The target is a bacterial SnoaL-like domain-containing protein.

Target sequence: MTSTQSVEQVIEGYSGRARIVLEYSVVTKRLVDAAKEPGFSKDGWAPLAELVDVENFDRVGPFKEVMTWSDYVDFLTNWATSSEWECSFKRVTEVNGTVFLELEERSRIGDFSNAVNSVSVYEFGDDDRIRHIDVYLQMEPPQPEMLKSLEGIDLGAPEG

Starting minibinder sequence: SKKISYKQLLNIIDEVLKNLGLSMEELVKKLLKEMGYDEDSEIDEKEAYFVISAIIEAILSFR

Predicted starting complex, target first:
């Protein structure tokens, strides 16, 4: 049996900071879906920002890129309008005030899609607001069909 | 082999992303830097297709 539980299906079994992280994921999904509606703007992320210490926040992504909250909201605003995202819950672990969330995440932008296994590590301030997220991914390299779809792109640079 | 400049590569990636409805030049620059590219880089054609593919896959998973 392949377990494909959503975060919404499991969240009621958790409390404390683990539950806050699951709420962060639920709100993220809801807002990514809402971003397809006309008039969505970076102000639309306010419900997500309520879980975050926006002034002291940073996120280190899978390529070691560091983003402030403002950087991340700008990314999300551009990304979410064209992207489908969903996830399956794997595990959440809270230890010494830190939360580790493990998901399978599936994304699609136009004809491009992938699925990755992620571990995200959430750190909090004393007020239980998220201050830091590290993202670690298990992912496959670009597949042959993706490479082939891009080989038709004309690289005919004036300098080349 | 045919080579393109960093600026040409960046422009191609930006155009691919714009065709998908995305505008992420600063993130793309950050990703290219992490992959070891800078404004002085020259990239051969086969490497360029791989880099473009890797950037798109990273963008898919960036959330």
């Amino acid at each position: 049996m392949t377990s494909t539980q959503s975060v919404e299906q499991v969240i009621e079994g958790y409390s404390g900071r683990a539950r806050i992280v699951l709420e962060y994921s639920v709100v993220t999904k809801r807002l990514v879906d809402a971003a397809k509606e006309p008039g969505f703007s970076k102000d639309g992320w306010a419900p997500l920002a309520e879980l975050v210490d926006v002034e002291n926040f940073d996120r280190v992504g899978p390529f070691k890129e560091v983003m402030t909250w403002s950087d991340y909201v700008d990314f999300l605003t551009n990304w979410a309008t064209s992207s489908e995202w969903e996830c399956s819950f794997k595990r959440v672990t809270e230890v010494n005030g830190t939360v580790f969330l493990e998901l399978e995440e599936r994304s699609r932008i136009g004809d491009f899609s992938n699925a990755v296994n992620s571990v995200s590590v959430y750190e909090f301030g004393d007020d239980d607001r998220i201050r830091h997220i590290d993202v670690y991914l298990q992912m496959e390299p670009p597949q042959p069909e993706m490479l082939k779809s891009l080989e038709g792109i004309d690289l005919g640079a004036p300098e080349g | 082999s045919k080579k393109i400049s960093y600026k040409q590569l960046l422009n191609i990636i930006d155009e691919v992303l714009k065709n998908l409805g995305l505008s992420m030049e600063e993130l793309v620059k950050k990703l290219l830097k992490e992959m070891g590219y800078d404004e002085d880089s020259e990239i051969d054609e086969k490497e360029a297709y791989f880099v473009i593919s890797a950037i798109i896959e990273a963008i898919l998973s960036f959330r």

All structures and binding effects described here are computational predictions, and none is an experimental measurement.

## Design 1

Tyrosine in place of the binder's Lys30, valine in place of Ser53 and histidine in place of Ser61 are together predicted to weaken binding. Tyr30 gains contacts with target Val66 and Met67, but His61 loses the serine's hydrogen bond to target Asn114, and Val53 no longer meets target Leu147. Hydrogen bonds to target Ser82 and Ile153 also disappear, so polar losses may outweigh the added packing. The starting sequence remains the incumbent.

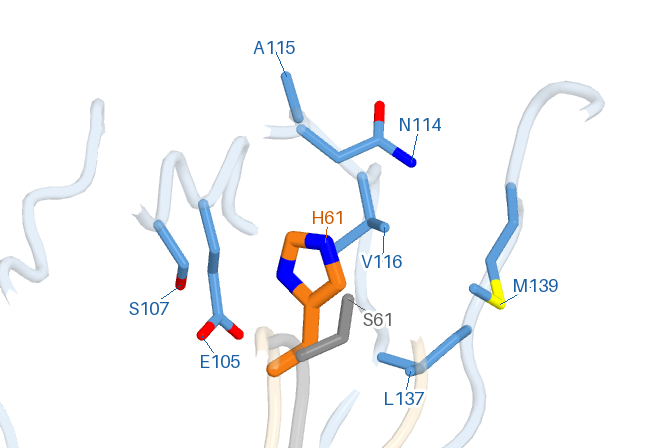
Histidine in place of Ser61 near target Asn114 and Val116, with the old side chain gray, the new one orange and target residues blue. Only one of the repeated predictions is pictured each time, with dashes for its possible hydrogen bonds; the text follows the consensus of the predictions, so the two can differ.

## Design 2

With proline in place of Leu20, glutamate in place of Ile59 and leucine in place of Phe62, predicted affinity falls sharply. No reliable bound arrangement emerges. In the incumbent, Leu20 lies against target Ile109 and Phe112, and Phe62 against target Met67 and Phe75. Proline could distort the first helix and glutamate could bury a charge near target Trp79, but neither effect is isolated.

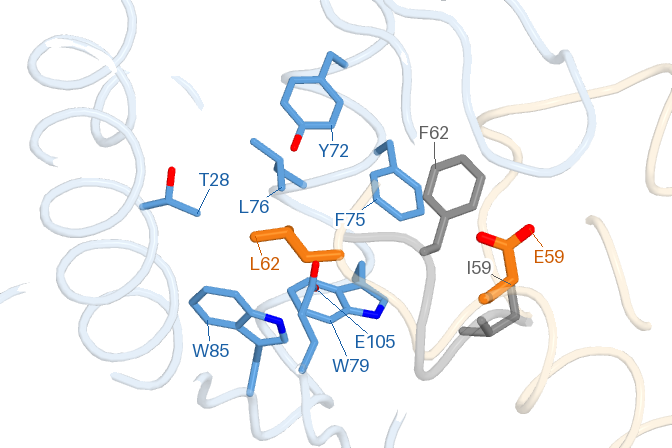
Leucine in place of Phe62 and glutamate in place of Ile59, with target Phe75 and Trp79.

## Design 3

Tryptophan in place of Glu45 and valine in place of Phe62 leave predicted affinity about level, and neither is retained. Trp45 touches target Leu155 as glutamate does. Val62 exchanges the ring's contacts with target Glu65, Met67 and Phe75 for Leu137, while binder Lys30 gains a salt bridge to target Asp71, which may compensate.

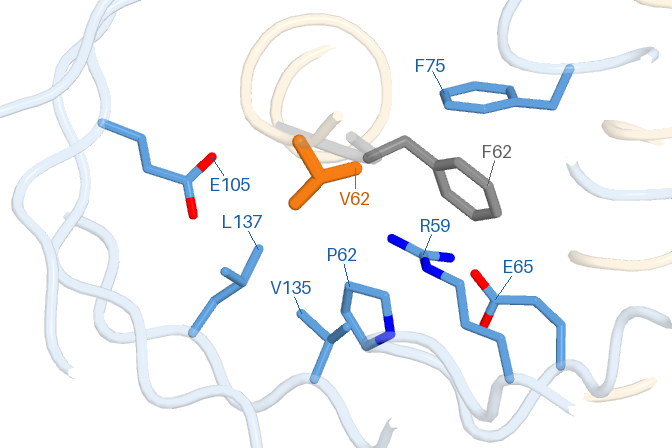
Valine in place of Phe62, with target Phe75 and Leu137.

## Design 4

Arginine in place of Lys2, alanine in place of Ser53 and threonine in place of Ala54 yield a predicted gain, and this design becomes the incumbent. Arg2 reaches target Pro158, whereas Thr54 stays marginal. Ala53 keeps target Pro142 and Met146 while losing Leu147, and binder Ile56 now also meets Met146. Alanine plausibly suits a helix facing this nonpolar patch, although its own share is unknown.

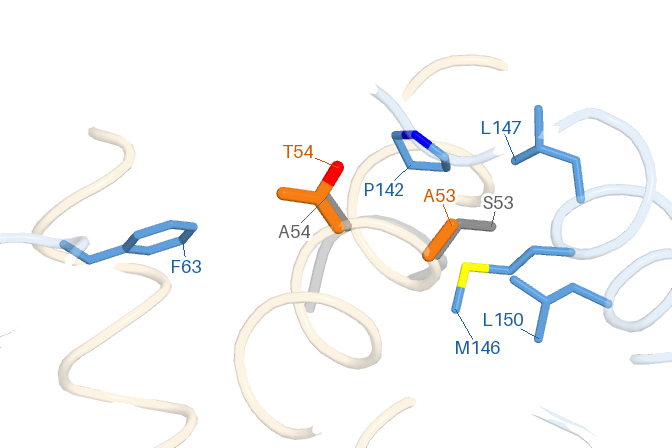
Alanine in place of Ser53 and threonine in place of Ala54, with target Pro142 and Met146.

## Design 5

Arginine in place of Gly21, histidine in place of Leu31, alanine in place of Glu45 and tryptophan in place of Tyr49 bring a large predicted loss. The complex cannot be modelled with confidence. The incumbent's Gly21 backbone bonds to target Ser82, Leu31 rests on target Phe63, and Tyr49 bonds to the backbone of target Ile153. Losing glycine's flexibility, leucine's packing or tyrosine's hydroxyl could each contribute.

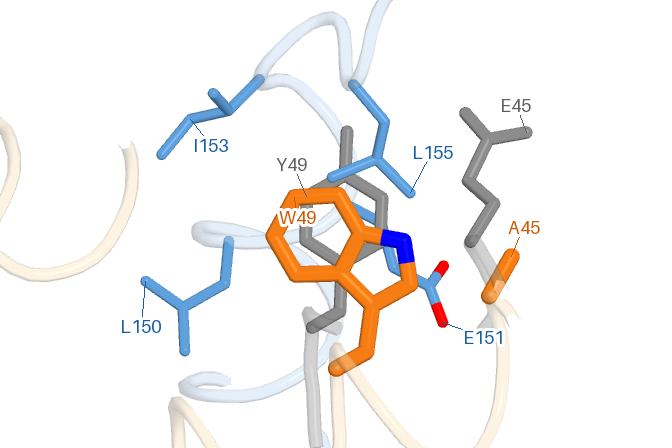
Tryptophan in place of Tyr49 and alanine in place of Glu45, with target Ile153 and Leu155.

## Design 6

Isoleucine in place of Val16 and asparagine in place of Glu57 make little difference to predicted binding, so the incumbent stands. The larger Ile16 reaches target Ile153 from the first helix, while Asn57 keeps target Met146 but loses Met139. These changes may offset each other, or both may be unimportant.

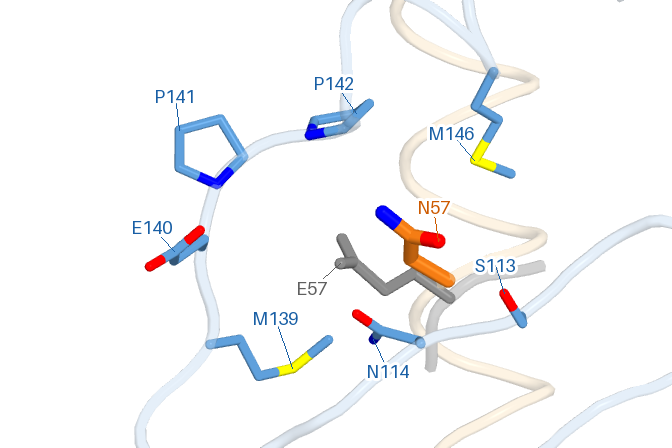
Asparagine in place of Glu57, with target Met139 and Met146.

## Design 7

Combining phenylalanine in place of Leu27 with tyrosine in place of Ala58 is predicted to impair binding. Phe27 adds target Met67, and Tyr58 extends beyond target Phe63 to Pro62 and Glu65, hydrogen bonding to the latter. Binder Phe62, however, loses its backbone bond to target Arg59 and its contact with Glu65. The new rings may crowd this region.

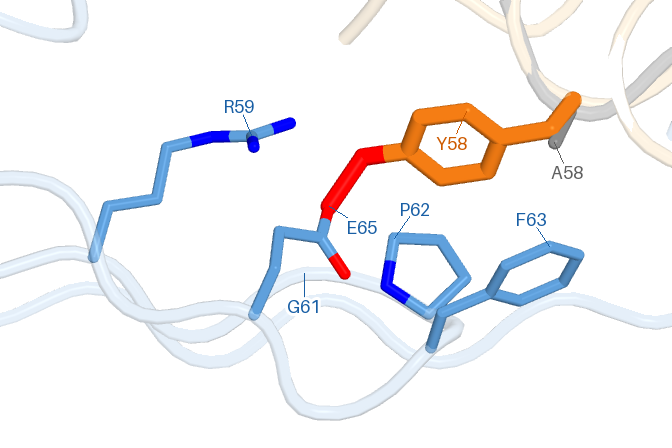
Tyrosine in place of Ala58, with target Pro62, Phe63 and Glu65.

## Design 8

Predicted affinity holds steady with methionine in place of Lys30 and asparagine in place of Glu57, and the pair is not kept. Met30 settles against target Glu65, whereas the lysine only grazes the surface. Asn57 trades target Met139 for a backbone hydrogen bond to Asn114, with no evident net benefit.

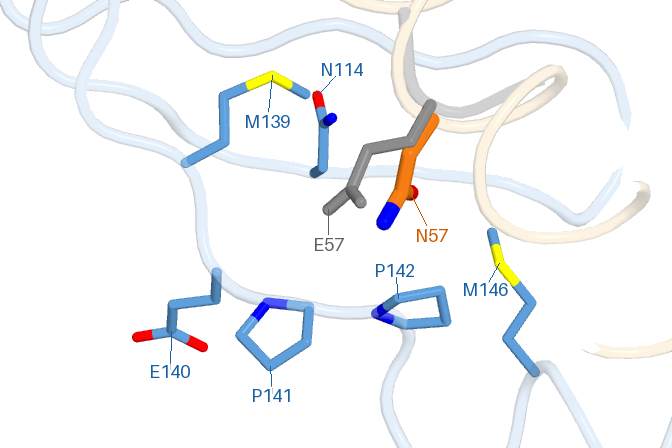
Asparagine in place of Glu57, with target Asn114 and Met146.

## Design 9

Glutamine in place of Glu34, tryptophan in place of Glu45, arginine in place of Glu57 and tyrosine in place of Phe62 are predicted to weaken binding greatly. Gln34 gains packing around target Lys64, Arg57 bonds to the backbone of target Glu140, and Tyr62 bonds to target Arg59 and Glu65. Trp45 keeps target Leu155. Elsewhere, hydrogen bonds to target Asn78, Ser82 and Ile153 vanish, suggesting that the local gains disturb the overall fit.

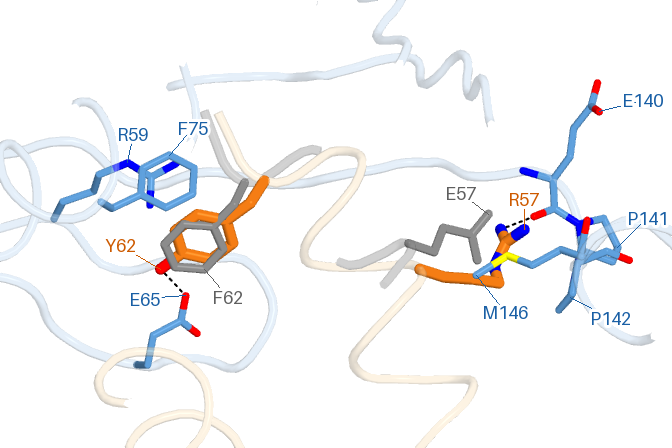
Tyrosine in place of Phe62 and arginine in place of Glu57, with target Arg59, Glu65 and Glu140.

## Design 10

Serine in place of Arg2 and methionine in place of Ile4 produce a predicted loss. The short serine gives up target Pro158. Met4 still meets target Leu155, but binder Glu45 no longer does, and binder Ile56 leaves target Leu150. A looser hold on the target's C-terminal stretch is a plausible cause.

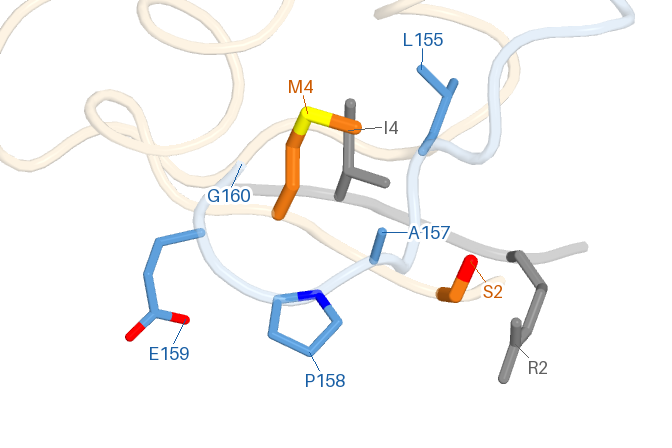
Serine in place of Arg2 and methionine in place of Ile4, with target Leu155 and Pro158.

## Design 11

With alanine in place of Val16, lysine in place of Leu22, glutamate in place of Ile52 and aspartate in place of Leu60, predicted affinity falls steeply. No dependable complex is obtained. In the incumbent, Leu22 covers target Trp79 and Ile109, Ile52 meets target Leu150, and Leu60 nestles against target Ile109 and Phe112. Charges at these nonpolar sites would probably shed water without finding compensating partners.

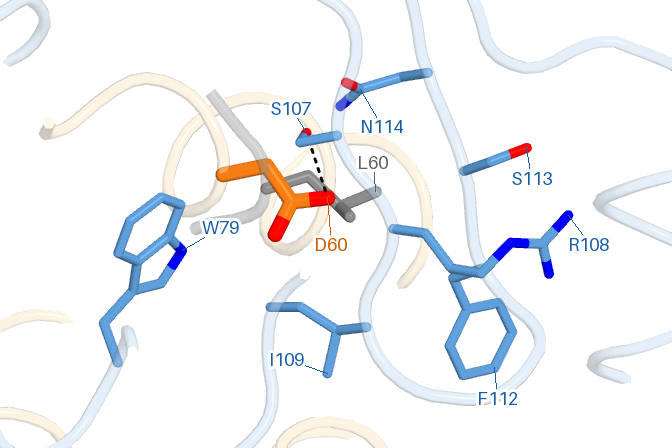
Aspartate in place of Leu60, with target Ser107, Ile109 and Phe112.

## Design 12

Glutamate in place of Ser23, leucine in place of Met24 and phenylalanine in place of Leu27 are predicted to impair binding. In the binder's loop, position 23 loses its backbone bond to target Asn78, and position 24 loses target Trp79. Phe27 adds target Glu65 and Met67, but binder Phe62 again loses its bond to target Arg59. The parallel with design 7 casts suspicion on a ring at position 27.

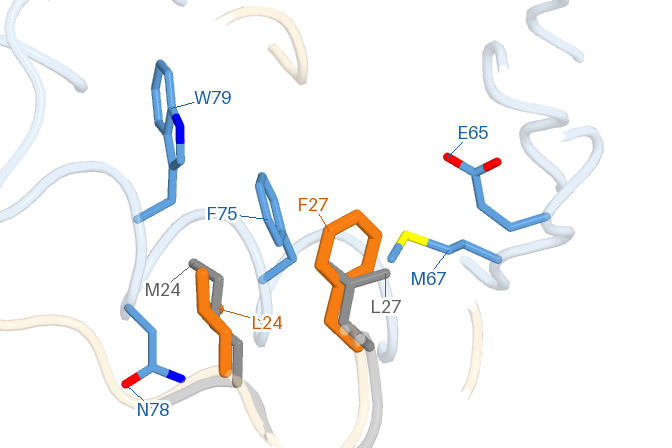
Leucine in place of Met24 and phenylalanine in place of Leu27, with target Met67, Phe75 and Trp79.

## Design 13

Phenylalanine in place of Met24, leucine in place of Glu57 and isoleucine in place of Leu60 leave predicted binding essentially unchanged, and the incumbent stays. Phe24 and Ile60 preserve most of their predecessors' contacts, suggesting tolerance for other hydrophobic shapes. Leu57 adds target Asn114 and Pro142, while binder Ile56 loses target Leu150.

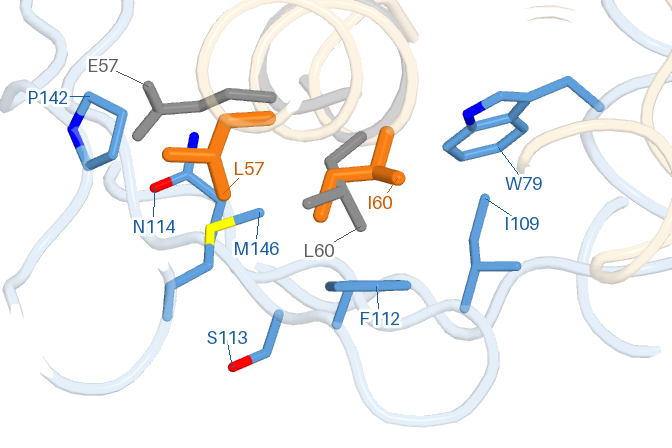
Isoleucine in place of Leu60 and leucine in place of Glu57, with target Phe112, Asn114 and Met146.

## Design 14

Arginine in place of Glu34 and tyrosine in place of Ala58 are predicted to strengthen binding, and both enter the incumbent. Where glutamate scarcely reaches the target, Arg34 bonds to the backbone of target Phe63 and lies along Lys64 and Glu65, whose negative charge may favor it. Tyr58 repeats its contacts from design 7. This time, with Leu27 retained, binder Phe62 keeps its bond to target Arg59 while gaining target Tyr72, Leu76 and Trp79. The value of Tyr58 may therefore depend on its neighbors.

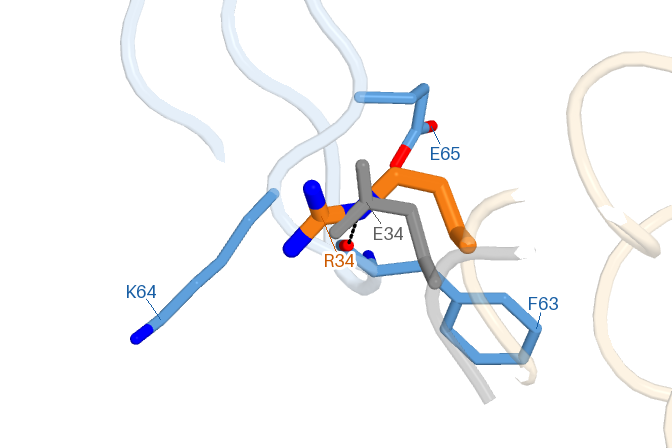
Arginine in place of Glu34, with target Phe63, Lys64 and Glu65.

## Design 15

Alanine in place of Ile4, lysine in place of Leu27 and threonine in place of Ile52 give a large predicted loss. The positions still touch target Leu155, Phe75 and Leu150, respectively, so the contacts alone explain little, although binder Lys30 loses target Glu65 and Val66. Reduced hydrophobic bulk and a charge beside Phe75 are possible causes.

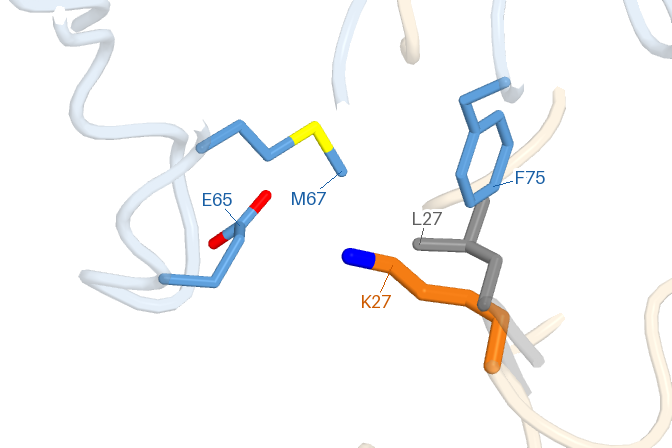
Lysine in place of Leu27, with target Met67 and Phe75.

## Design 16

With threonine in place of Ile12, methionine in place of both Leu22 and Lys30, and asparagine in place of Glu57, predicted affinity rises, and all four replacements are kept. Met22 preserves contact with target Trp79, Ser82 and Ile109. Met30 trades a bond to target Val66 for packing against Met67 and Phe75, while Thr12 and Asn57 lose some contact. Because Met30 with Asn57 is neutral in design 8, the gain may come from the other replacements or from the pair's new surroundings.

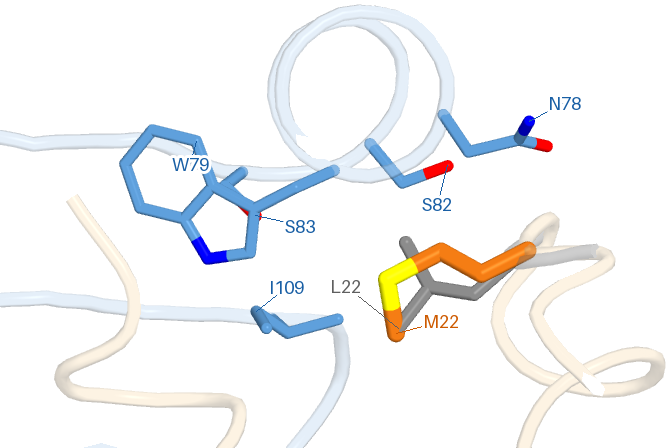
Methionine in place of Leu22, with target Trp79, Ser82 and Ile109.

## What the target favors

Design 16 is the best overall. It also carries the replacements of designs 4 and 14, and is predicted to bind far more strongly than the starting sequence.

Final sequence: SRKISYKQLLNTIDEVLKNLGMSMEELVKMLLKRMGYDEDSEIDEKEAYFVIATIINYILSFR

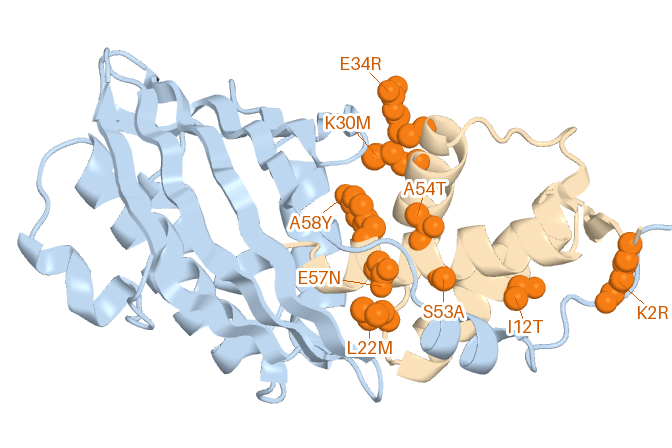
The final complex, with the target pale blue, the binder pale orange and side chains that differ from the start as orange spheres.

The predictions favor a broad hydrophobic face. Binder Leu20, Met22 and Leu60 cover the patch formed by target Trp79, Ile109 and Phe112, while binder Met24, Leu27, Met30 and Phe62 surround target Phe75. Binder Ile4, Tyr49, Ile52, Ile56 and a small Ala53 hold the target's stretch from Pro142 to Leu155.

Polar groups appear useful where they have partners. Binder Arg34 and Tyr58 are favored together beside target Phe63 and Glu65. The best design also retains hydrogen bonds from Gly21, Tyr49 and Ser61 to target Ser82, Ile153 and Asn114, respectively, and the salt bridge from Arg63 to target Glu105.

The predictions argue against charges at binder positions 22, 27, 52, 59 and 60, proline at 20 and phenylalanine at 27, although each was tested only alongside other replacements. They also caution against adding bulk that gains local contacts while displacing hydrogen bonds elsewhere in the interface.